# Reading a nanobody interface on the Mga helix-turn-helix domain

How does a binder hold a small helical surface that is part greasy, part charged and part polar? The target here is the Mga helix-turn-helix domain-containing protein from Eubacteriales, and helix-turn-helix domains are best known for binding DNA. The site offers methionine, tyrosine and alanine side chains that favor nonpolar partners, lysines that favor acidic ones, and an asparagine-rich stretch that can hydrogen-bond. A good binder has to satisfy all three within one compact footprint.

The binder is a nanobody, a single antibody domain that makes contact mainly through three loops, CDR1 to CDR3. Everything said here about structure or binding comes from computation, not from the bench, and should be read as prediction.

Target sequence: MTDKNLLMYYMAKKNLNNNGLARVLGISVSSLYRKKSGISDFTRNEIQSIKKELDLNGEEVMRIFFN

Starting nanobody sequence: EVQLVESGGGLVQAGDSLRLSCTASGRTVSKLIVAWFRQAPGKEREFVSVILLSLGLKDYADSVRGRFSISADSAKNTVYLQMNSLKPEDTAVYYCAVFYDLSSSGDPPYGGNLHWGQGTQVTVSS

Here is the predicted structure of the unmutated complex.
């Protein structure tokens, strides 16, 4: 499950808002909101893109997406 | 809507301390992600520090780690940046910013989750 607040904490460190993240992932802002809220899941490719954009290590990825 | 007011900037000498304040209205800081950024003349805005009080998380840029500390006073709805051992290279306009979602699901599609204060100037002379 995605920890929305922890994801946003790492986004803040990179000065990345929801519009910016949606652009990185190639999805709509509405789709991003549903994924952050747990209504739908991030795909593996989306998680890898987030890891790269936010400069996350494996432990941080596990805390955000596999809690 | 969130409103942010930074204060506490000024002119100081190298080695001095300053405490910056970011007072929020419209939302409680205990439920926000609050960050400090700075922008020196001719440079891009860079990350300084972040706090997420509800999860007990804080972090700092490497350039300020050990010298700056971030804290919050929920009663005053204010986030502080204590800046010790200031150096001329810390000279910049310091901005606070908030990152938040407006609801647990379906955030407004046109509202960003990022809001900036107006900034406060910090000048450190040698």
């Amino acid at each position: 499950m995605t920890d929305k607040n922890l994801l946003m904490y790492y986004m803040a460190k990179k000065n990345l808002n929801n519009n910016g993240l949606a652009r990185v992932l190639g999805i709509s802002v509405s789709s991003l909101y549903r994924k952050k809220s747990g209504i739908s899941d991030f795909t593996r490719n989306e998680i890898q893109s987030i890891k790269k954009e936010l400069d996350l290590n494996g432990e941080e990825v596990m805390r955000i997406f596999f809690n | 809507e969130v409103q942010l007011v930074e204060s506490g900037g000024g002119l100081v000498q190298a080695g001095d301390s300053l405490r910056l304040s970011c007072t929020a209205s419209g939302r409680t800081v205990s439920k926000l992600i609050v960050a400090w950024f700075r922008q020196a003349p001719g440079k891009e805005r860079e990350f300084v520090s972040v706090i997420l009080l509800s999860l007990g998380l804080k972090d700092y840029a490497d350039s300020v780690r050990g010298r700056f500390s971030i804290s919050a006073d929920s009663a005053k709805n204010t986030v502080y940046l204590q800046m010790n051992s200031l150096k001329p290279e810390d000279t910049a306009v310091y901005y606070c910013a908030v990152f938040y979602d407006l609801s647990s699901s379906g955030d407004p599609p046109y509202g960003g989750n990022l809001h900036w204060g107006q900034g406060t100037q910090v000048t450190v002379s040698s």

Residues are numbered sequentially along each chain, not by an antibody scheme. In the starting model, binder CDR2 lies over target Tyr9 and Lys13, while CDR3 reaches Lys4, Asn18 and Tyr33. Each design below alters the incumbent, the best version so far, and replaces it only if predicted to be better.

## 1. Ser103→Asp with Pro108→Arg

Consequence of Ser103→Asp with Pro108→Arg: predicted binding is preserved, and the starting nanobody remains the incumbent. Both positions are in CDR3. Ser103 only grazes target Lys4, and Asp103 makes no lasting contact. Pro108 gives up a backbone hydrogen bond to target Tyr33, and Arg108 merely brushes that residue. The modelled interface apparently tolerates these losses, though the pair cannot show what each substitution does alone.

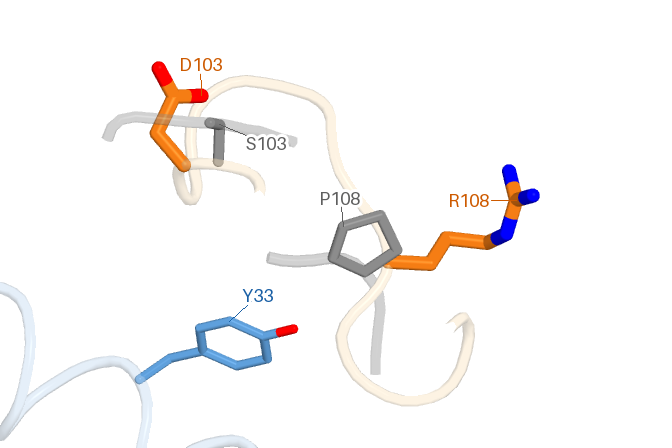
Ser103→Asp and Pro108→Arg near target Tyr33, with the old side chains gray, the new ones orange and the target's residues blue. These views use one predicted model apiece and draw its polar contacts as dashes; the discussion ignores those that don't recur across predictions.

## 2. Asp107→Val

Once the Asp107→Val variant is adopted, the binder is predicted to bind the target as before; the incumbent stays. Asp107, in CDR3, lies against target Tyr33, whereas Val107 touches nothing consistently. The likely inference is that this contact contributes little.

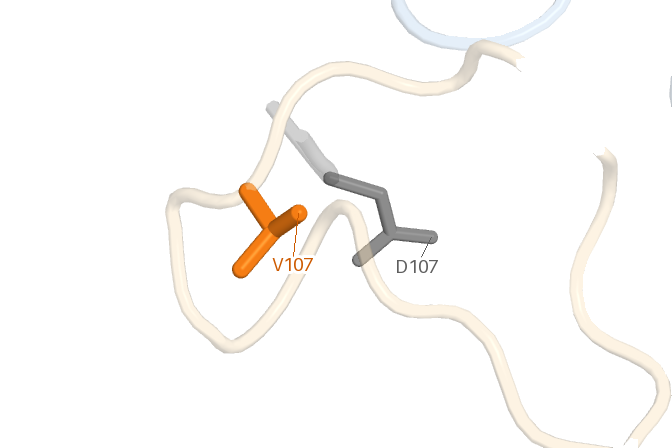
Asp107→Val, with the old binder laid onto the new pose and no target residue close enough to be drawn.

## 3. Leu55→His

Effect on affinity, Leu55→His: predicted beneficial, so this design becomes the incumbent. Leu55, in CDR2, makes only slight contact with target Leu6. His55 sits more firmly against Leu6 and adds a hydrogen bond to target Asp3. A polar ring probably suits this spot because it can serve both neighbors, while leucine cannot hydrogen-bond through its side chain. Elsewhere, binder Asn113 loses its contact with target Met8.

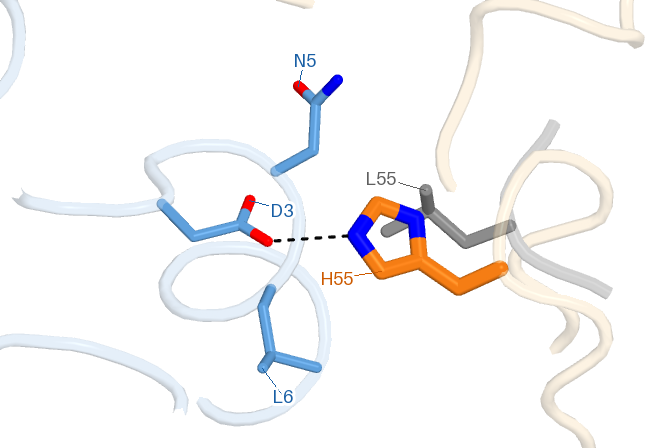
Leu55→His beside target Asp3, Asn5 and Leu6.

## 4. Asn113→Arg

Consequence of Asn113→Arg: predicted binding is weakened, and the His55 design remains the incumbent. Asn113, in CDR3, rests against target Asn18, and its side chain hydrogen-bonds to that residue's backbone. Arg113 keeps neither interaction. Binder Tyr110 gains contact with target Val29, but Pro109 loses Tyr33. Arginine's greater size and charge may fit this polar pocket poorly.

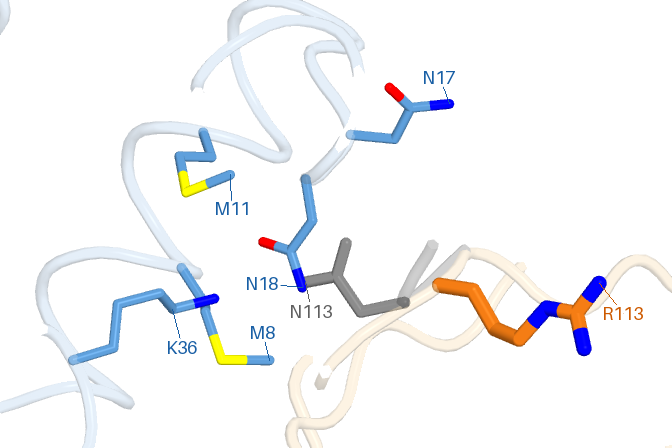
Asn113→Arg near target Met8, Met11, Asn17, Asn18 and Lys36.

## 5. His55→Leu with Asn113→Tyr

Once the His55→Leu and Asn113→Tyr variant is adopted, the binder is predicted to bind the target more loosely; the incumbent is unchanged. In CDR2, Leu55 loses the hydrogen bond to target Asp3 and only skims Asn5 and Leu6. In CDR3, Tyr113 loses Asn113's contacts with target Asn18. Either loss could plausibly contribute, and this design does not separate them.

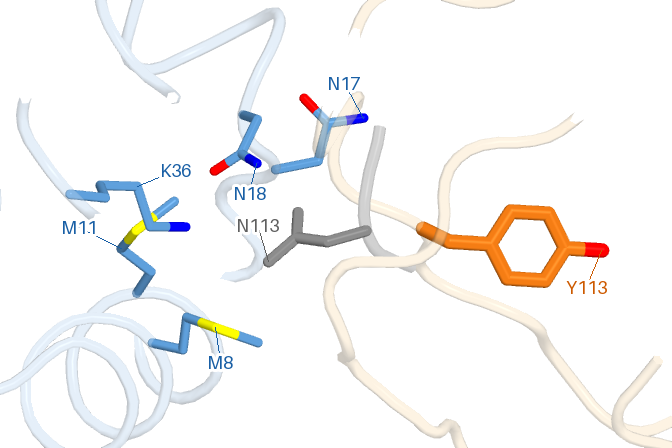
Asn113→Tyr near target Met8, Met11, Asn17, Asn18 and Lys36.

## 6. Ile33→Val

Effect on affinity, Ile33→Val: predicted beneficial, and this design becomes the incumbent. Ile33, in CDR1, touches target Asn5, Met8 and Tyr9. Val33 keeps Met8 and Tyr9 but releases Asn5, while binder Phe99 gains contact with Met8. Perhaps the slightly smaller nonpolar side chain lets its neighbors fit better, though the contacts only partly explain the gain.

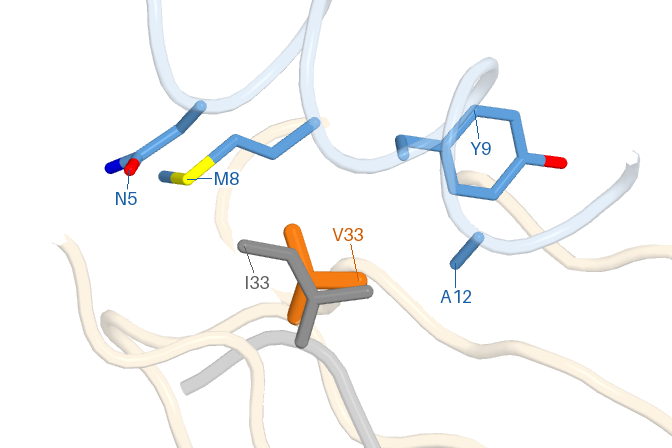
Ile33→Val beside target Asn5, Met8, Tyr9 and Ala12.

## 7. Lys58→Ser

Consequence of Lys58→Ser: predicted binding is preserved, and the Val33 design remains the incumbent. At this CDR2 position the key interaction is a hydrogen bond from the binder's backbone to target Tyr9, and Ser58 retains it. The lysine side chain therefore seems dispensable here.

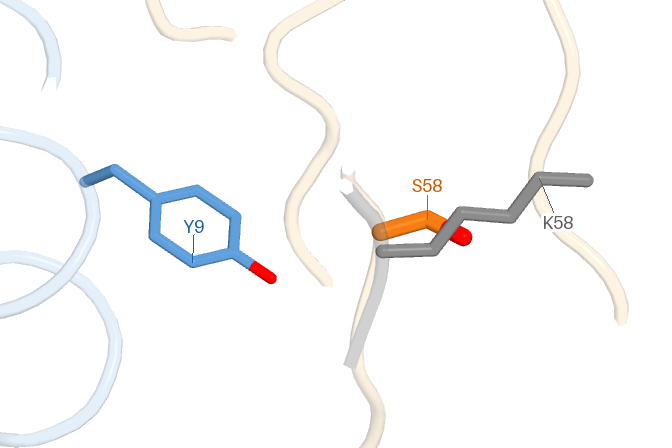
Lys58→Ser beside target Tyr9.

## 8. Leu52→Ile with His55→Phe

Once the Leu52→Ile and His55→Phe variant is adopted, the binder is predicted to bind the target much more loosely; the incumbent stays. Both positions are in CDR2. Leu52 lies against target Asn5, Leu6 and Tyr9, and His55 holds Asp3 and Leu6. The model settles on no reliable placement for the variant, so its new contacts cannot be read. Phenylalanine cannot replace histidine's side-chain hydrogen bond, but the share owed to each substitution is unknown.

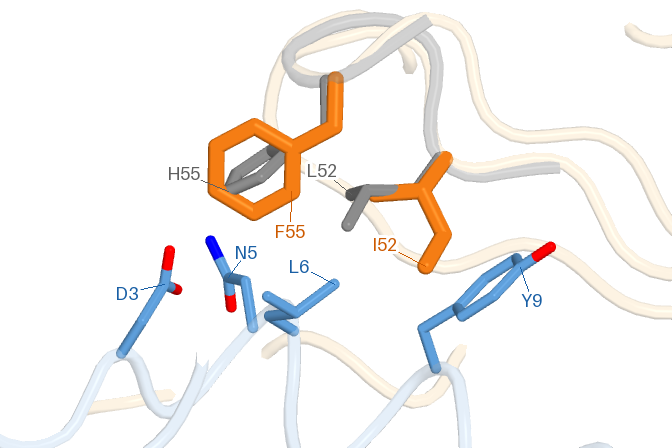
Leu52→Ile and His55→Phe near target Asp3, Asn5, Leu6 and Tyr9, with the variant laid onto the earlier design's pose.

## 9. Leu57→Tyr

Effect on affinity, Leu57→Tyr: predicted strongly detrimental, with the incumbent retained. Leu57, in CDR2, rests against target Tyr9. With tyrosine there, the model again finds no dependable placement. The larger, more polar side chain may not fit the space leucine fills.

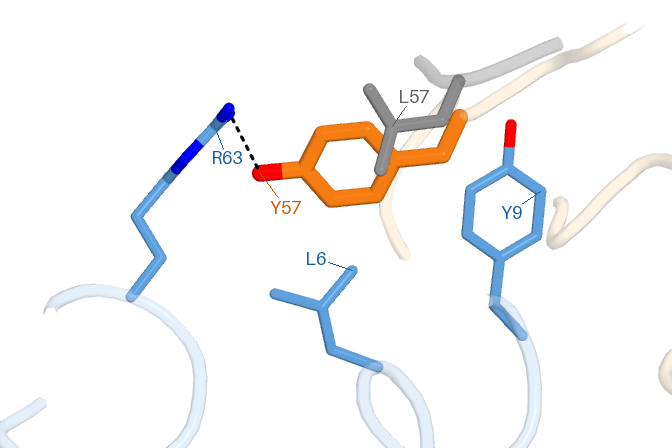
Leu57→Tyr near target Leu6, Tyr9 and Arg63.

## 10. Leu52→Phe with Leu57→Ile

Consequence of Leu52→Phe with Leu57→Ile: predicted binding is greatly weakened, and the incumbent stays. Phe52 still meets target Asn5, Leu6 and Tyr9, and Ile57 still meets Tyr9, yet the binder adopts a different pose. Matching contact partners evidently do not guarantee a matching fit. The altered side-chain shapes may drive the shift, but the two CDR2 substitutions remain entangled.

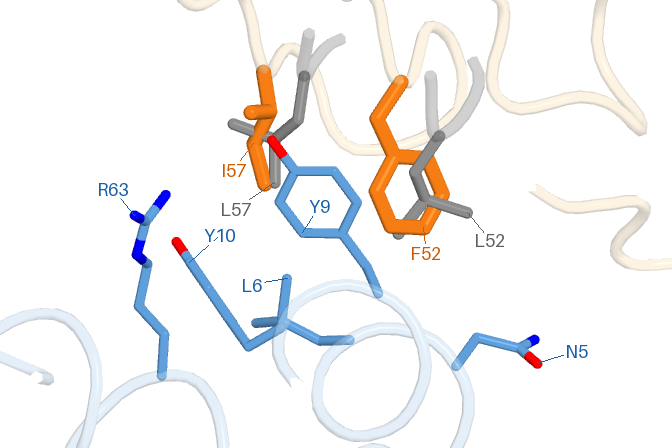
Leu52→Phe and Leu57→Ile near target Asn5, Leu6, Tyr9, Tyr10 and Arg63.

## 11. Leu57→Phe

Once the Leu57→Phe variant is adopted, the binder is predicted to bind the target far more loosely; the incumbent is unchanged. Leucine's contact with target Tyr9 has no readable replacement, because the variant's placement is uncertain. Phenylalanine is nonpolar too, so greasiness alone does not appear to be enough at this CDR2 position; size probably matters as well.

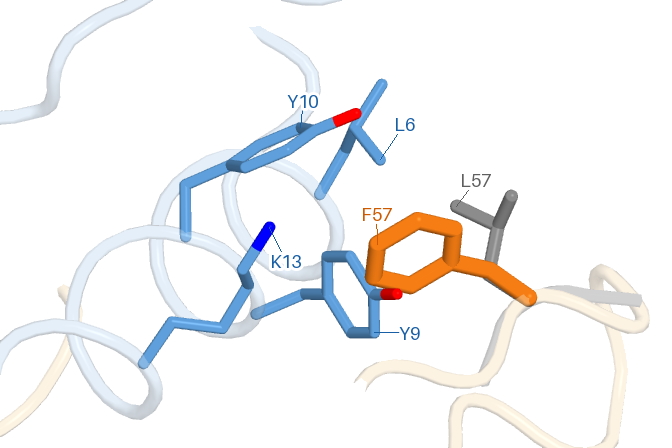
Leu57→Phe near target Leu6, Tyr9, Tyr10 and Lys13, with the variant laid onto the earlier design's pose.

## 12. Asp107→Ala

Effect on affinity, Asp107→Ala: none expected, so the incumbent stays. In this version Asp107 just reaches target Tyr33, and Ala107 makes no lasting contact. As with valine earlier, removing the acidic group carries no clear predicted cost, which suggests that this CDR3 side chain is a minor contributor.

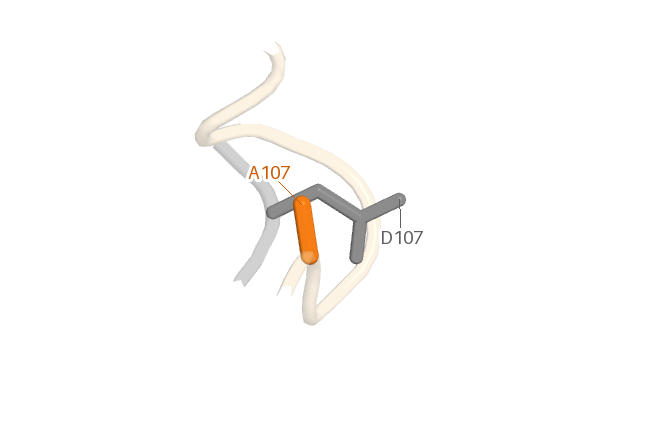
Asp107→Ala, with no target residue close enough to be drawn.

## 13. Asp59→Tyr

Consequence of Asp59→Tyr: predicted binding is greatly weakened, and the incumbent remains. Asp59, in CDR2, forms a salt bridge with target Lys13. Tyr59 still lies against Lys13 but has no negative charge to pair with it, and binder Val50 loses its own contact with the lysine. Losing that charge pairing is a likely cause.

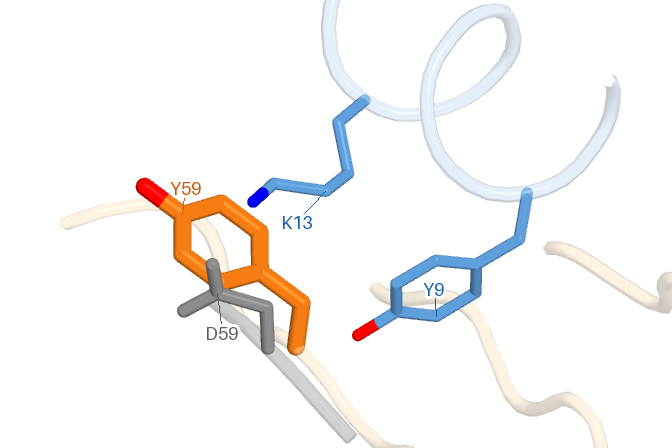
Asp59→Tyr beside target Tyr9 and Lys13.

## 14. Phe99→Trp with Pro109→Leu

Once the Phe99→Trp and Pro109→Leu variant is adopted, the binder is predicted to bind the target more tightly; it becomes the incumbent. Both positions are in CDR3. Phe99 touches target Met8 and Ala12; Trp99 keeps both, adds Asn15, and hydrogen-bonds through its side chain to the backbone of Leu16. Leu109 loses proline's contact with Tyr33, but binder Leu102 and Pro108 now meet that tyrosine, and the backbone of Tyr110 hydrogen-bonds to Asn18. Tryptophan's larger aromatic surface and polar ring group offer a plausible reason, though leucine's share is unresolved.

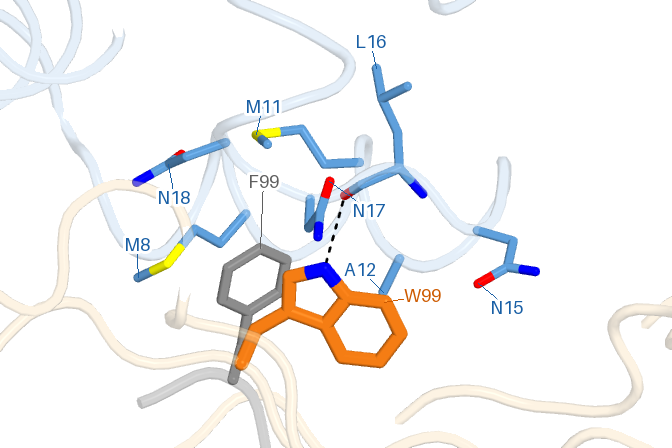
Phe99→Trp near target Met8, Met11, Ala12, Asn15, Leu16, Asn17 and Asn18.

## 15. His55→Asn with Pro108→Asp

Effect on affinity, His55→Asn with Pro108→Asp: predicted detrimental, leaving the Trp99 design as the incumbent. In CDR2, Asn55 loses the contacts with target Asp3 and Leu6. In CDR3, Asp108 loses Tyr33, while binder Tyr110 drops Val29 and Ser30 and moves its backbone hydrogen bond from Asn18 to Asn19. Asparagine is polar but smaller than histidine, so it may fall short, yet the blame cannot be divided.

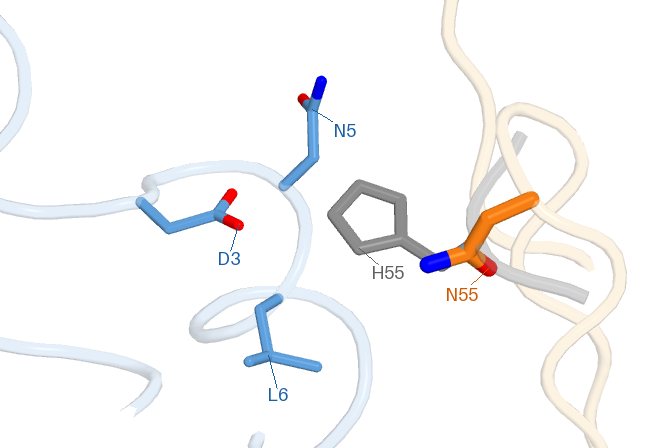
His55→Asn near target Asp3, Asn5 and Leu6.

## 16. Ala35→Gly

Consequence of Ala35→Gly: predicted binding is greatly weakened, and the incumbent stays. Ala35, in CDR1, has only a marginal contact with target Ala12, which glycine loses. More distant CDR3 contacts also vanish: Leu102 with Tyr33, and backbone hydrogen bonds from Tyr110 to Asn18 and Gly111 to Asn17. The contacts do not explain why so small a change would reach so far.

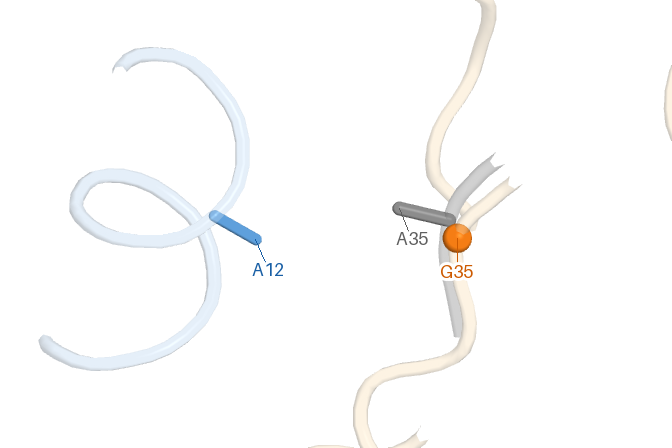
Ala35→Gly beside target Ala12.

## 17. Asp101→Tyr with Pro108→Leu

Once the Asp101→Tyr and Pro108→Leu variant is adopted, the binder is predicted to bind the target much more loosely; the incumbent is unchanged. Asp101, in CDR3, contacts target Met8, hydrogen-bonds to Asn18 and forms a salt bridge with Lys36. Tyr101 instead meets Lys4, and Leu108 loses Tyr33. Trp99 also loses Asn15 and its bond to Leu16, despite some new contacts elsewhere. The missing negative charge probably matters, but the pair prevents a clean assignment.

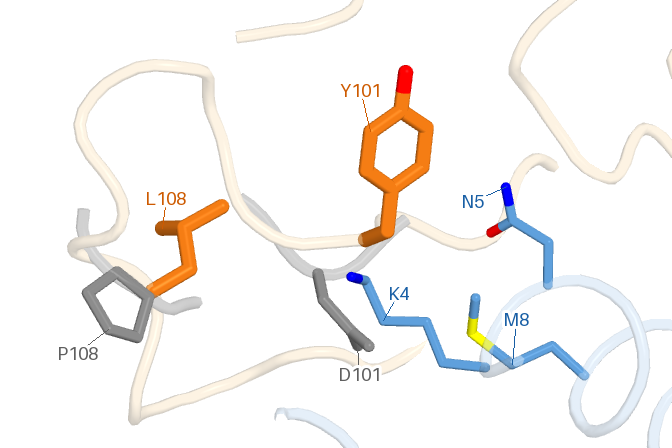
Asp101→Tyr and Pro108→Leu near target Lys4, Asn5 and Met8, with the old binder laid onto the new pose.

## 18. Leu57→Pro

Effect on affinity, Leu57→Pro: predicted strongly detrimental, so the incumbent remains. Pro57 still touches target Tyr9, but His55 loses both Asp3 and Leu6, and Asp101 loses its hydrogen bond to Asn18. A new backbone hydrogen bond between Gly111 and Asn19 does not compensate. Proline's different shape may disturb the surrounding CDR2 arrangement.

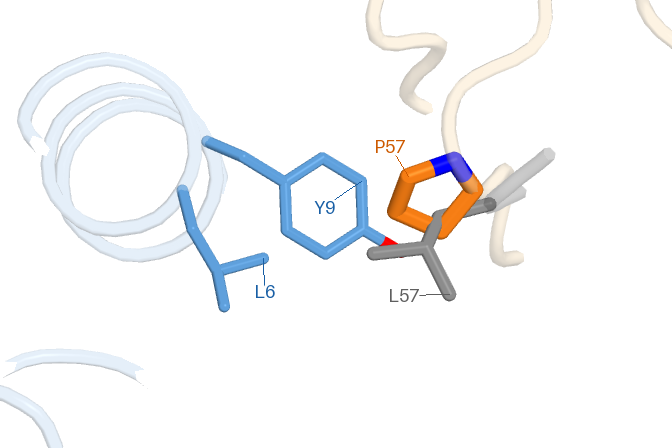
Leu57→Pro near target Leu6 and Tyr9.

## 19. Asp101→Leu with Tyr110→Arg

Consequence of Asp101→Leu with Tyr110→Arg: predicted binding is greatly weakened, and the incumbent stays. Leu101 touches target Lys4 and Lys36 but cannot form a salt bridge. Arg110 loses tyrosine's contacts with Val29, Ser30 and Tyr33, along with the backbone hydrogen bond to Asn18. Losing an acidic group near lysine is a reasonable concern, but both CDR3 substitutions may contribute.

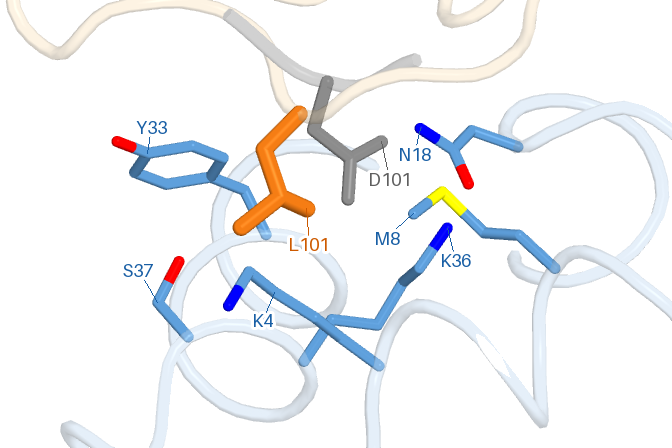
Asp101→Leu near target Lys4, Met8, Asn18, Tyr33, Lys36 and Ser37.

## The final design and what this target wants

The design from section 14 is the overall best, predicted to bind far better than the starting nanobody. It carries Ile33→Val, Leu55→His, Phe99→Trp and Pro109→Leu.

Final nanobody sequence: EVQLVESGGGLVQAGDSLRLSCTASGRTVSKLVVAWFRQAPGKEREFVSVILLSHGLKDYADSVRGRFSISADSAKNTVYLQMNSLKPEDTAVYYCAVWYDLSSSGDPLYGGNLHWGQGTQVTVSS

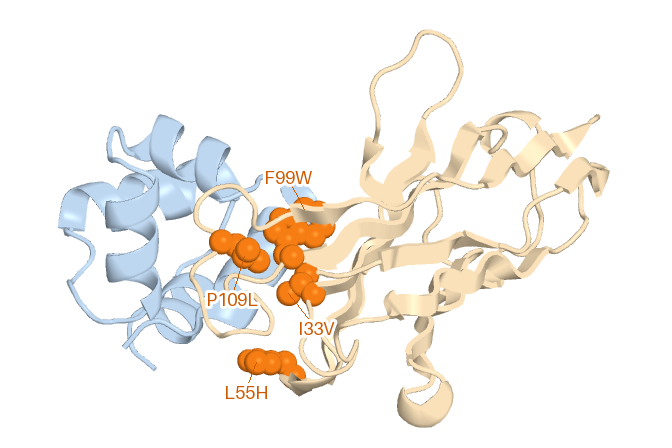
The whole final complex, with the target pale blue, the binder pale orange, and the side chains that differ from the start shown as orange spheres.

Around target Met8 and Tyr9, the predictions favor compact nonpolar side chains: valine at binder position 33, and leucine at 52 and 57. Position 57 is especially strict, since tyrosine, phenylalanine and proline each fail there alone in the model. Isoleucine at 57, and both replacements at 52, were tried only in pairs, so the case against them is less certain.

Near target Asp3 and Leu6, histidine at 55 is favored over leucine; asparagine and phenylalanine look worse, but only in combinations. An acidic residue at 59 is strongly favored opposite Lys13. Aspartate at 101 likewise appears valuable near Lys36 and Asn18, although its replacements never stood alone.

By the asparagine-rich stretch, asparagine at 113 is favored over arginine, with weaker evidence against tyrosine. Tryptophan at 99 is promising over Met8, Ala12 and Asn15, but it arrived with Leu109. Tyr110 also makes many contacts here, though its own importance is not isolated.

The predictions advise against glycine at 35, even though its direct contact is slight. Positions 58 and 107 appear more forgiving, while 108 remains unresolved. The broader lesson is to match charge with charge and to respect size: keeping a contact partner does not by itself preserve the predicted fit.